# Editing a nanobody against an antibiotic biosynthesis monooxygenase

The target was an antibiotic biosynthesis monooxygenase from Actinomycetota.

Target sequence: MQAAGVTDDSARVVTVFRSRLREDAGANGYYELTAKLDARARAMPGFVDAKTFTAADGERVTVVTFDNAEHQRAWGQDPEHREAQRRGREEFYSEYSISVCEERHRGVFRRG

Starting nanobody, numbered sequentially: QLQLVESGGGLVQPGGSLRLSCAASGFTFSDYEMAWVRQPHGKGLEYIATIIQSGSHTWYSDSVKGRFTISRDNAKNTLYLQMNSLKPEDTAMYYCAKTAFFGGPKDSSSYKGQGTQVTVSS

Structure prediction before any mutation:
């Protein structure tokens, strides 16, 4: 659909952030900074949802959803968020990957 | 009906020990990373210990590392903090927190209980 000169500017943008913490991430302030970023992300225009999952071996996956690309871009360019990304590379993470994806389809089920 | 109920605080002399407990209900406890946070009187919240969902990874602030131990029992929906070698500077209100930062729409903010007071005084 989007390759034929049509864009869906209303499509949600989903960011998948996988990471592993350094042993000293907590001592370097990871938990305090992450709490501030949670509050800030929730205040951004177009914020839909963010959730972090942690595997038994310690790997973390954060999935962040914004209602469109413009709003997701504003989050990516937010000065406090950019500073946190810099600190992440230097002080918090031993590894990470990030994928920024346009949502093609969404389905929801809830029992009850 | 999310509830976190802390207990085990009290008055203790320097060098003493206390064990805090936190009973969780109203959510699937094993799905969430948990934390102990404390608030000394007139000061902000201080993040002191965290534990991931499985219990396999923990983190401690430098102020408590080596003296405090966080643990969880997912079968009992209970979080613990063993506090040894207590110092006057440990005096604070202690809160159990569901710390799923970026916890989704239902968890739009971290949730903490009512707290339990720990006072370390000679």
């Amino acid at each position: 659909m989007q390759a034929a000169g049509v864009t869906d500017d209303s499509a949600r943008v989903v960011t998948v952030f996988r990471s592993r913490l350094r042993e000293d991430a907590g001592a370097n302030g990871y938990y305090e900074l992450t709490a501030k970023l949670d509050a800030r992300a929730r205040a951004m225009p177009g914020f839909v949802d963010a959730k972090t999952f942690t595997a038994a071996d310690g790997e973390r996956v954060t999935v962040v959803t914004f209602d469109n690309a413009e709003h997701q871009r504003a989050w990516g360019q937010d000065p406090e968020h950019r500073e946190a990304q810099r600190r992440g590379r230097e002080e918090f993470y031993s590894e990470y990957s990030i994928s920024v994806c346009e949502e093609r389809h969404r389905g929801v089920f809830r029992r009850g | 009906q999310l509830q976190l109920v802390e207990s085990g605080g009290g008055l203790v002399q320097p060098g003493g020990s206390l064990r805090l407990s936190c009973a969780a209900s109203g959510f699937t406890f094993s799905d969430y990373e948990m934390a102990w946070v404390r608030q000394p009187h007139g000061k902000g919240l201080e993040y002191i210990a965290t534990i991931i969902q499985s219990g396999s990874h923990t983190w401690y602030s430098d102020s408590v590392k080596g003296r405090f131990t966080i643990s969880r029992d997912n079968a009992k929906n209970t979080l613990y903090l063993q506090m040894n070698s207590l110092k006057p500077e440990d005096t604070a209100m202690y809160y159990c927190a569901k710390t799923a930062f970026f916890g989704g729409p239902k968890d739009s903010s971290s949730y903490k209980g009512q707290g339990t007071q720990v006072t370390v005084s000679s």

All structures were predicted, and every binding outcome was computed from them rather than measured.

## T50Y and Q53L

The first variant placed tyrosine at binder Thr50 and leucine at Gln53, in the second binding loop (CDR2). The starting design, the initial baseline, had no reliable pose from which to read contacts. The computed verdict on the pair was detrimental. This variant's placement was also uncertain, leaving the loss unexplained.

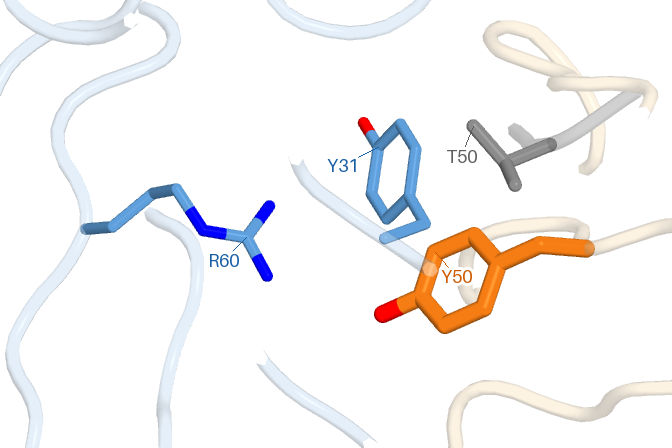
T50Y, with the old side chain in gray, the new one in orange, and target Tyr31 and Arg60 in blue. Here and below, any dashes link polar atoms that lie close in one sampled model; the text follows the consensus of the predictions, so the two can differ.

## E33W and I52Y

Large aromatics replaced binder Glu33 in CDR1 and Ile52 in CDR2, neither of which had known partners. Predicted affinity went down. No dependable pose emerged, and the effects of the two edits could not be separated.

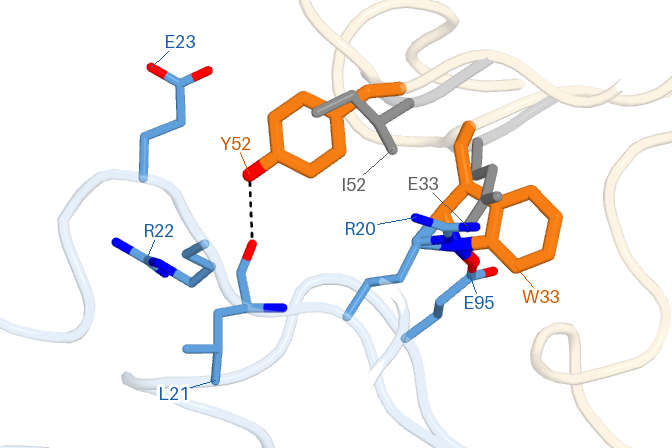
E33W and I52Y, with the old binder laid onto the new pose near target Arg20, Leu21, Arg22, Glu23 and Glu95.

## G103A

This edit added a methyl group to binder Gly103, a flexible CDR3 position with unresolved contacts. G103A was likely a wash. The binding geometry remained uncertain, and glycine was kept.

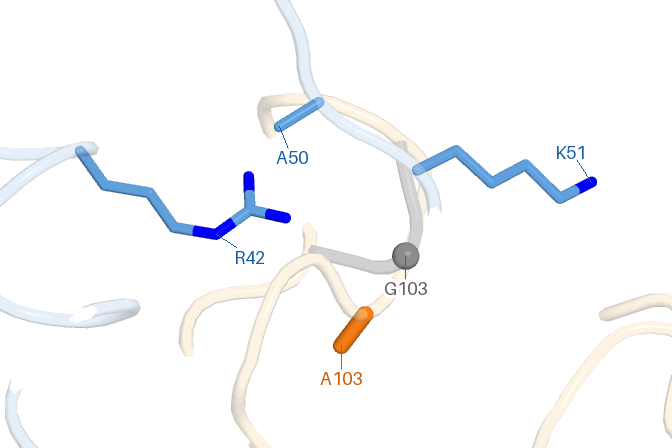
G103A near target Arg42, Ala50 and Lys51.

## S108Y

Binder Ser108, late in CDR3 and without an established partner, became a bulky tyrosine. The prediction judged S108Y detrimental. Neither design docked convincingly enough to suggest why.

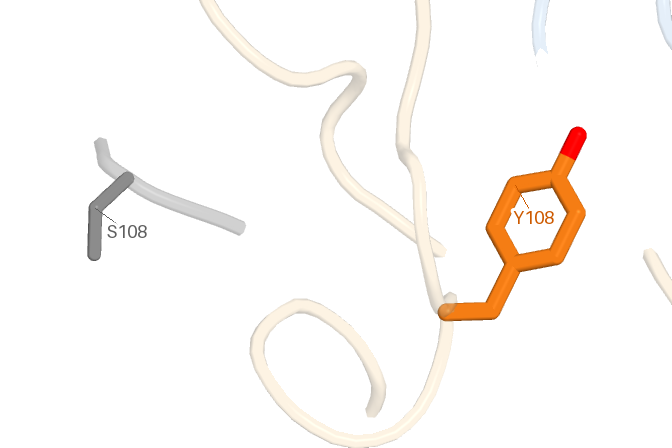
S108Y, with the old binder laid onto the new pose and no target residue close enough to draw.

## T50F

Binder Thr50, its contacts still unknown, exchanged a small hydroxyl-bearing side chain for a nonpolar aromatic one. Predicted affinity fell. The pose stayed unresolved, and the starting design remained the baseline.

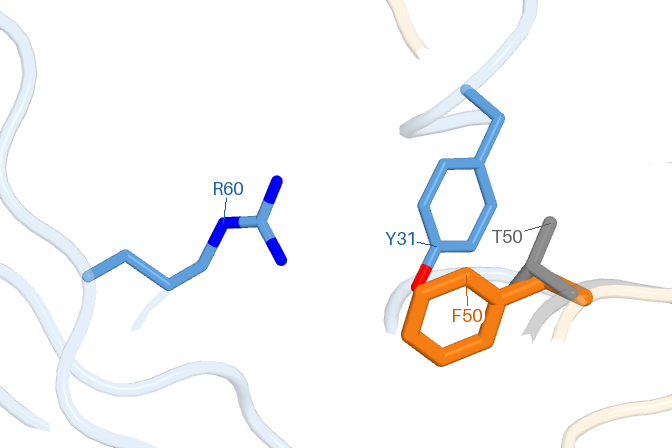
T50F near target Tyr31 and Arg60.

## D31E and H57L

Binder Asp31 in CDR1 was lengthened to glutamate, and His57 in CDR2 became leucine. Neither old residue had assignable contacts. The pair was likely a large improvement, and it became the baseline.

A credible pose appeared, in which binder Glu31 lay against target Lys51 and formed a salt bridge with it, while Leu57 rested on target Asp57. The longer acid may have reached the lysine more easily, but neither edit was tested alone.

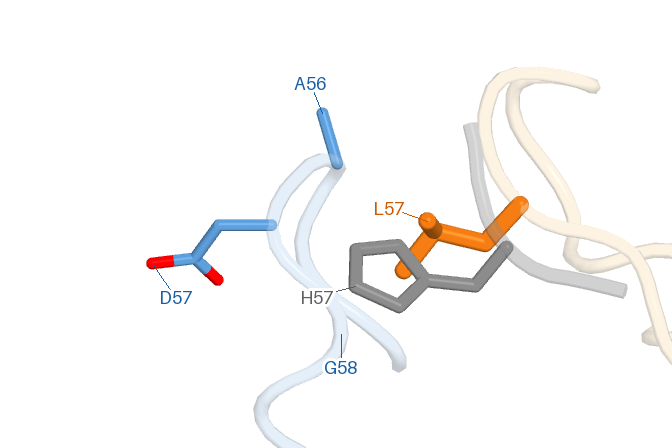
H57L beside target Ala56, Asp57 and Gly58.

## F101I and D107S

Both edits lay in CDR3. Binder Phe101 had nestled against target Asp38, Ala50 and Thr62, while Asp107 only grazed target Arg42. The modelled verdict was detrimental.

Ile101 contacted target Thr52 instead, and Ser107 remained peripheral. Binder Ala100 and Phe102 gained packing, apparently too little to compensate. Isoleucine may have been too short to span the target's helix and strands as the ring had, although the lost charge could also have mattered.

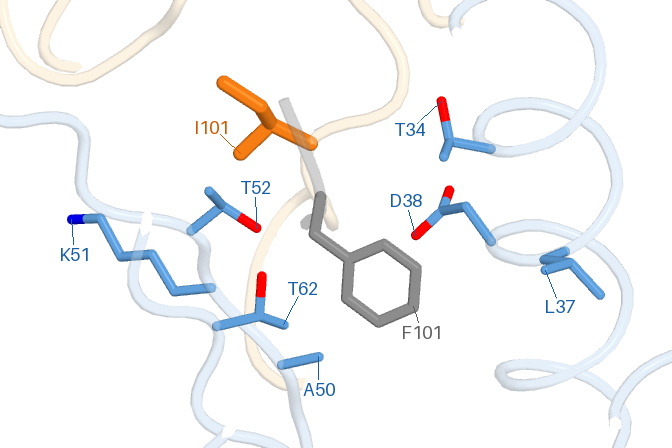
F101I among target Thr34, Leu37, Asp38, Ala50, Lys51, Thr52 and Thr62.

## T50W

Tryptophan replaced binder Thr50, which both packed against and hydrogen-bonded to target Tyr31. Predicted affinity dropped sharply. The nanobody could no longer be placed reliably, suggesting that this snug contact had no room for an indole ring.

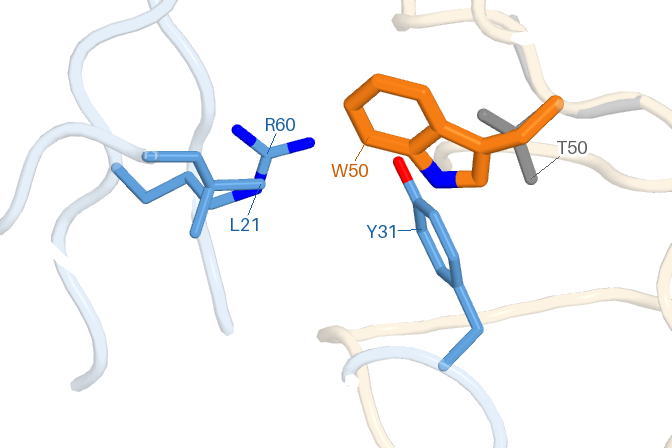
T50W laid onto the baseline pose, near target Leu21, Tyr31 and Arg60.

## E33Y and F102L

Binder Glu33, which made a salt bridge to target Arg60 and a hydrogen bond to target Tyr31, became tyrosine. Binder Phe102, which leaned on target Arg42, became leucine. Together they were likely a major setback.

The pose became uncertain. Removing the charge that paired with Arg60 was a plausible cause, though F102L may have contributed.

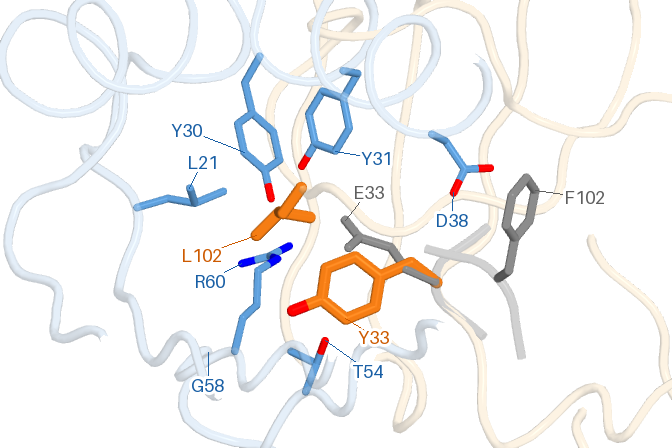
E33Y and F102L laid onto the baseline pose, with target residues including Tyr31, Asp38 and Arg60.

## I52V

This edit trimmed one carbon from binder Ile52, which sat against target Thr54 and Ala56. The computed verdict on I52V was detrimental.

Val52 kept only the Thr54 contact, and binder Leu57 parted from target Asp57, although binder Tyr32 and Tyr47 gained packing. Isoleucine's extra reach probably helped seat CDR2 against the target loop.

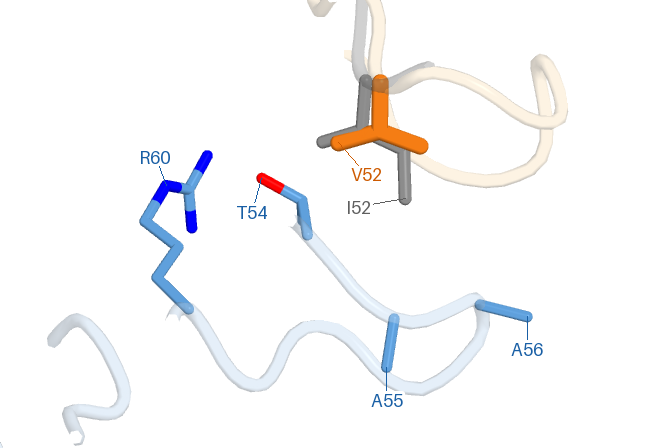
I52V near target Thr54, Ala55, Ala56 and Arg60.

## T50Y and Q53T

Binder Thr50 grew to tyrosine and Gln53 shrank to threonine. The old residues had supplied packing and hydrogen bonds to target Tyr31 and Thr54, respectively. Predicted affinity fell steeply.

No trustworthy pose remained. Crowding at binder position 50 would fit the earlier aromatic edits there, but shortening Gln53 could have added to the loss.

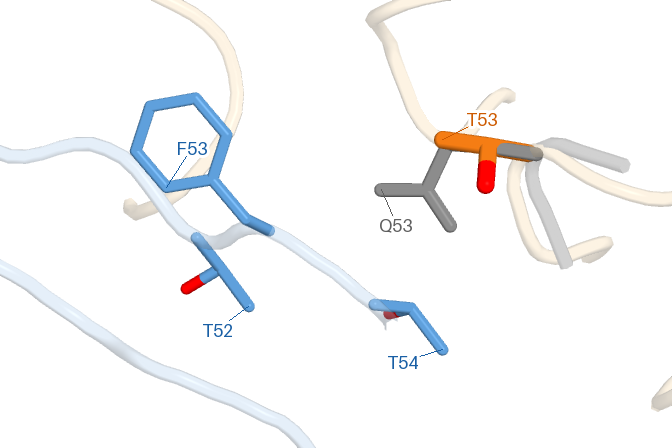
Q53T beside target Thr52, Phe53 and Thr54.

## F102H

Histidine replaced binder Phe102, whose nonpolar ring lay against target Arg42. F102H was likely a large improvement, and it joined D31E and H57L in the baseline.

His102 hydrogen-bonded to target Asp38 and Arg42, and the backbone of binder Gly103 gained a bond to Arg42. Binder Tyr32 took over packing on target Lys51 from Glu31, which kept its salt bridge, while Leu57 lost its contact. Imidazole can both donate and accept hydrogen bonds, so it probably suited this charged helix face better than a phenyl ring.

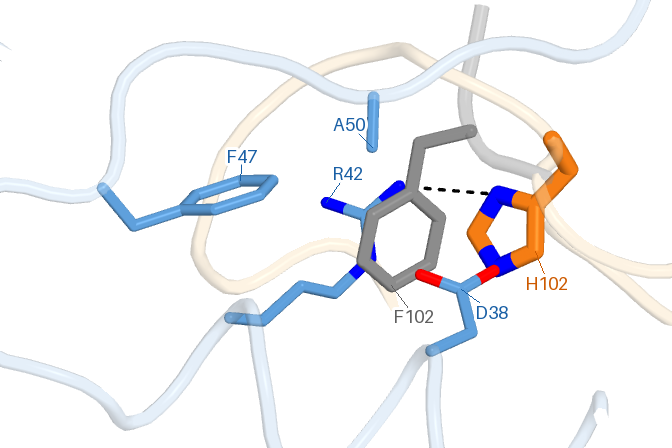
F102H with target Asp38, Arg42, Phe47 and Ala50.

## F101I

Binder Phe101 again became isoleucine, this time alone. In the new baseline it touched target Leu37, Asp38, Ala50, Lys51 and Thr62, and shared a backbone hydrogen bond with target Thr52. The prediction rated F101I strongly detrimental.

Ile101 lost the Leu37 and Thr62 contacts and the backbone bond. Binder His102 also released target Asp38, and new contacts elsewhere did not make up the difference. The broad ring appeared to anchor CDR3 and position its neighbor.

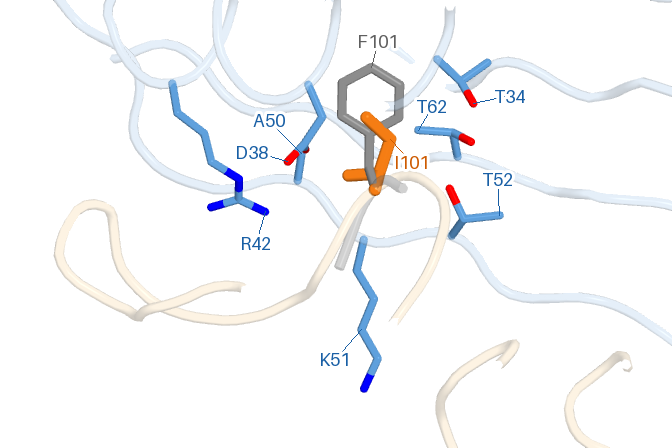
F101I amid target Thr34, Asp38, Arg42, Ala50, Lys51, Thr52 and Thr62.

## K106E

This edit reversed the charge of binder Lys106, a CDR3 residue that only brushed target Arg42, Met44 and Phe47. Predicted affinity went down.

Glu106 found no lasting partner, even with an arginine nearby. Among several contact shifts, binder His102 lost its bond to target Asp38. The lysine may therefore have mattered indirectly, by influencing the loop's shape.

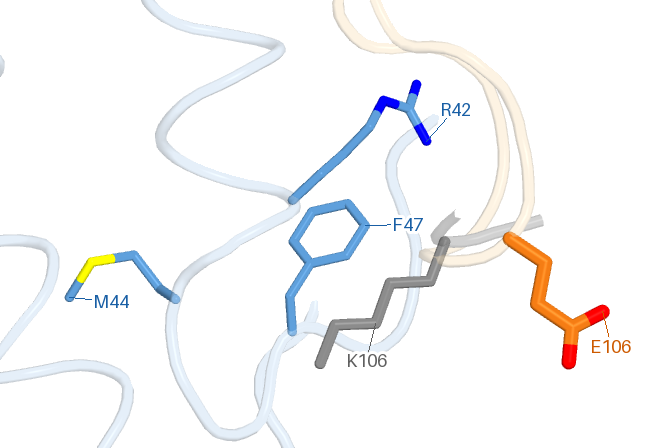
K106E near target Arg42, Met44 and Phe47.

## H102F and K106E

Binder His102, the hydrogen-bond partner of target Asp38 and Arg42, reverted to phenylalanine, while the peripheral Lys106 became glutamate. The combination was likely a major setback.

Phe102 packed widely, reaching target Ala41, Val64 and Trp75 among others, and its backbone bonded to Asp38. However, binder Phe101 lost its hold on target Thr52 and Thr62, and Ala100 left target Thr34. Since K106E alone had cost less, the reversion probably added harm, perhaps by displacing Phe101.

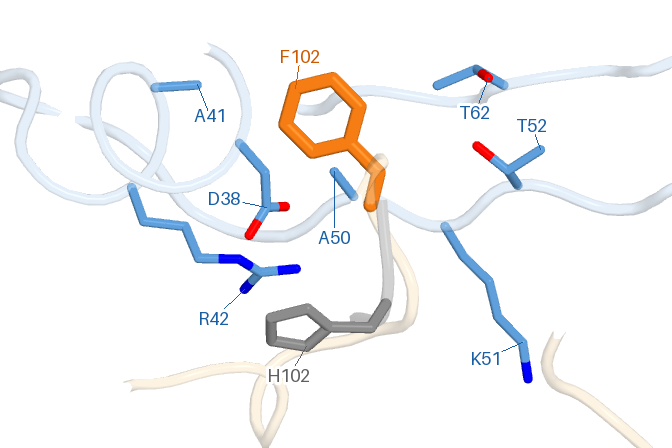
H102F among target Asp38, Ala41, Arg42, Ala50, Lys51, Thr52 and Thr62.

## T50S

This edit removed a methyl group from binder Thr50 while keeping a hydroxyl for its partner, target Tyr31. The computed verdict was strongly detrimental.

Ser50 retained both packing and hydrogen bonding, and only a backbone bond from binder Pro105 to target Arg42 disappeared. The contacts did not readily explain so large a loss. As larger residues had also fared poorly, threonine's compact, branched shape may have been important.

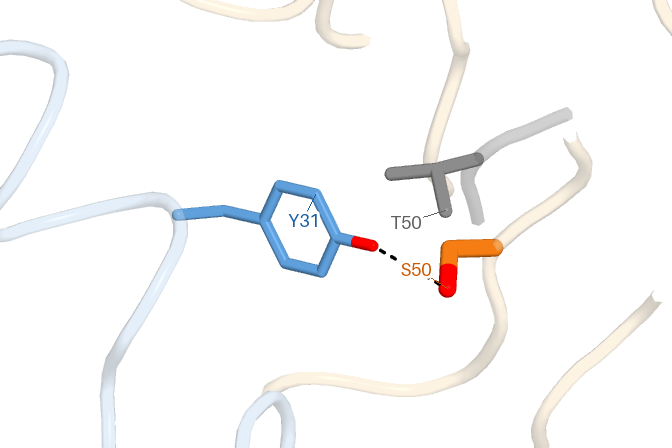
T50S beside target Tyr31.

## I52H

Histidine replaced binder Ile52, which rested on target Thr54 and Ala56. Predicted affinity dropped sharply, and the model no longer settled on a pose. Taken with I52V, this suggested that the patch preferred an aliphatic side chain of isoleucine's length to a shorter one or a polar ring.

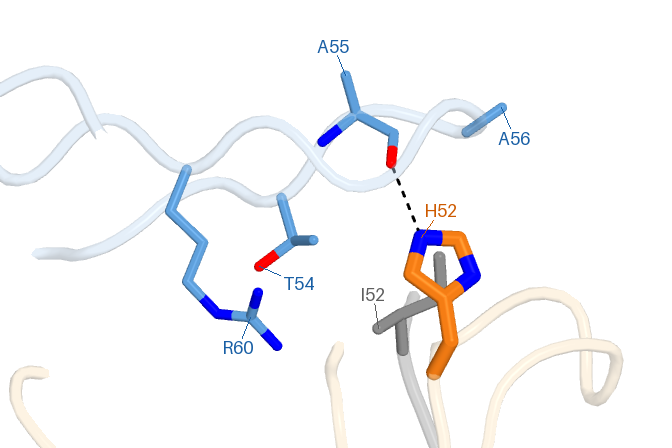
I52H near target Thr54, Ala55, Ala56 and Arg60.

## E31A and A100L

Binder Glu31, salt-bridged to target Lys51, became alanine. Binder Ala100, in contact with target Thr34, became leucine. The pair was likely a setback.

Leu100 extended its packing to target Tyr30, Tyr31 and Thr52, but Ala31 scarcely reached Lys51. Target Thr54 also switched its hydrogen bond from binder Gln53 to Glu33. The lost salt bridge may have outweighed the added packing, or leucine may itself have disturbed the fit.

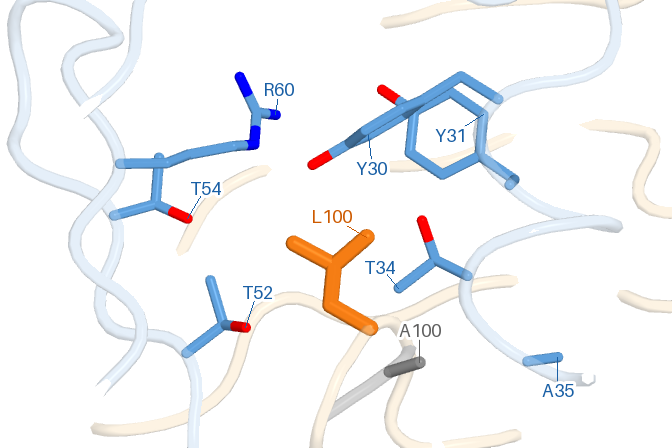
A100L among target Tyr30, Tyr31, Thr34, Ala35, Thr52, Thr54 and Arg60.

## What the predictions favored

The best design carried D31E, H57L and F102H. It had a confidently modelled interface and was predicted to bind far better than the start.

Final sequence: QLQLVESGGGLVQPGGSLRLSCAASGFTFSEYEMAWVRQPHGKGLEYIATIIQSGSLTWYSDSVKGRFTISRDNAKNTLYLQMNSLKPEDTAMYYCAKTAFHGGPKDSSSYKGQGTQVTVSS

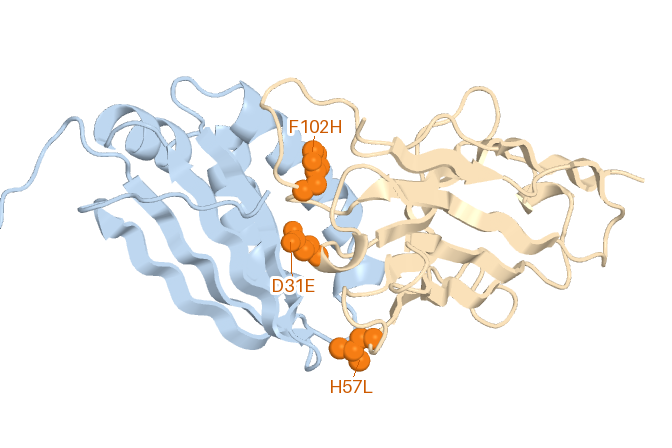
The final complex, with the target in pale blue, the binder in pale orange, and the D31E, H57L and F102H side chains as orange spheres.

In CDR3, the predictions favored a broad hydrophobic ring at binder position 101, between the target's helix and strands, beside a polar His102 facing target Asp38 and Arg42. The backbone of binder Gly103 through Pro105 also held Arg42.

In CDR2, they favored close shape matching, with Thr50 against target Tyr31, Ile52 against target Thr54 and Ala56, and Gln53 bonded to Thr54. Binder Tyr47 and Trp59 added packing around Tyr31 but were never varied. In CDR1, Glu31 and Glu33 supplied acids for target Lys51 and Arg60, although their individual contributions, like those of Gln53 and Leu57, were never isolated.

The predictions disfavored aromatics or serine at binder position 50, valine or histidine at 52, isoleucine at 101, and glutamate at 106. Extra packing was not predicted to help when it came at the expense of established anchors and polar partners.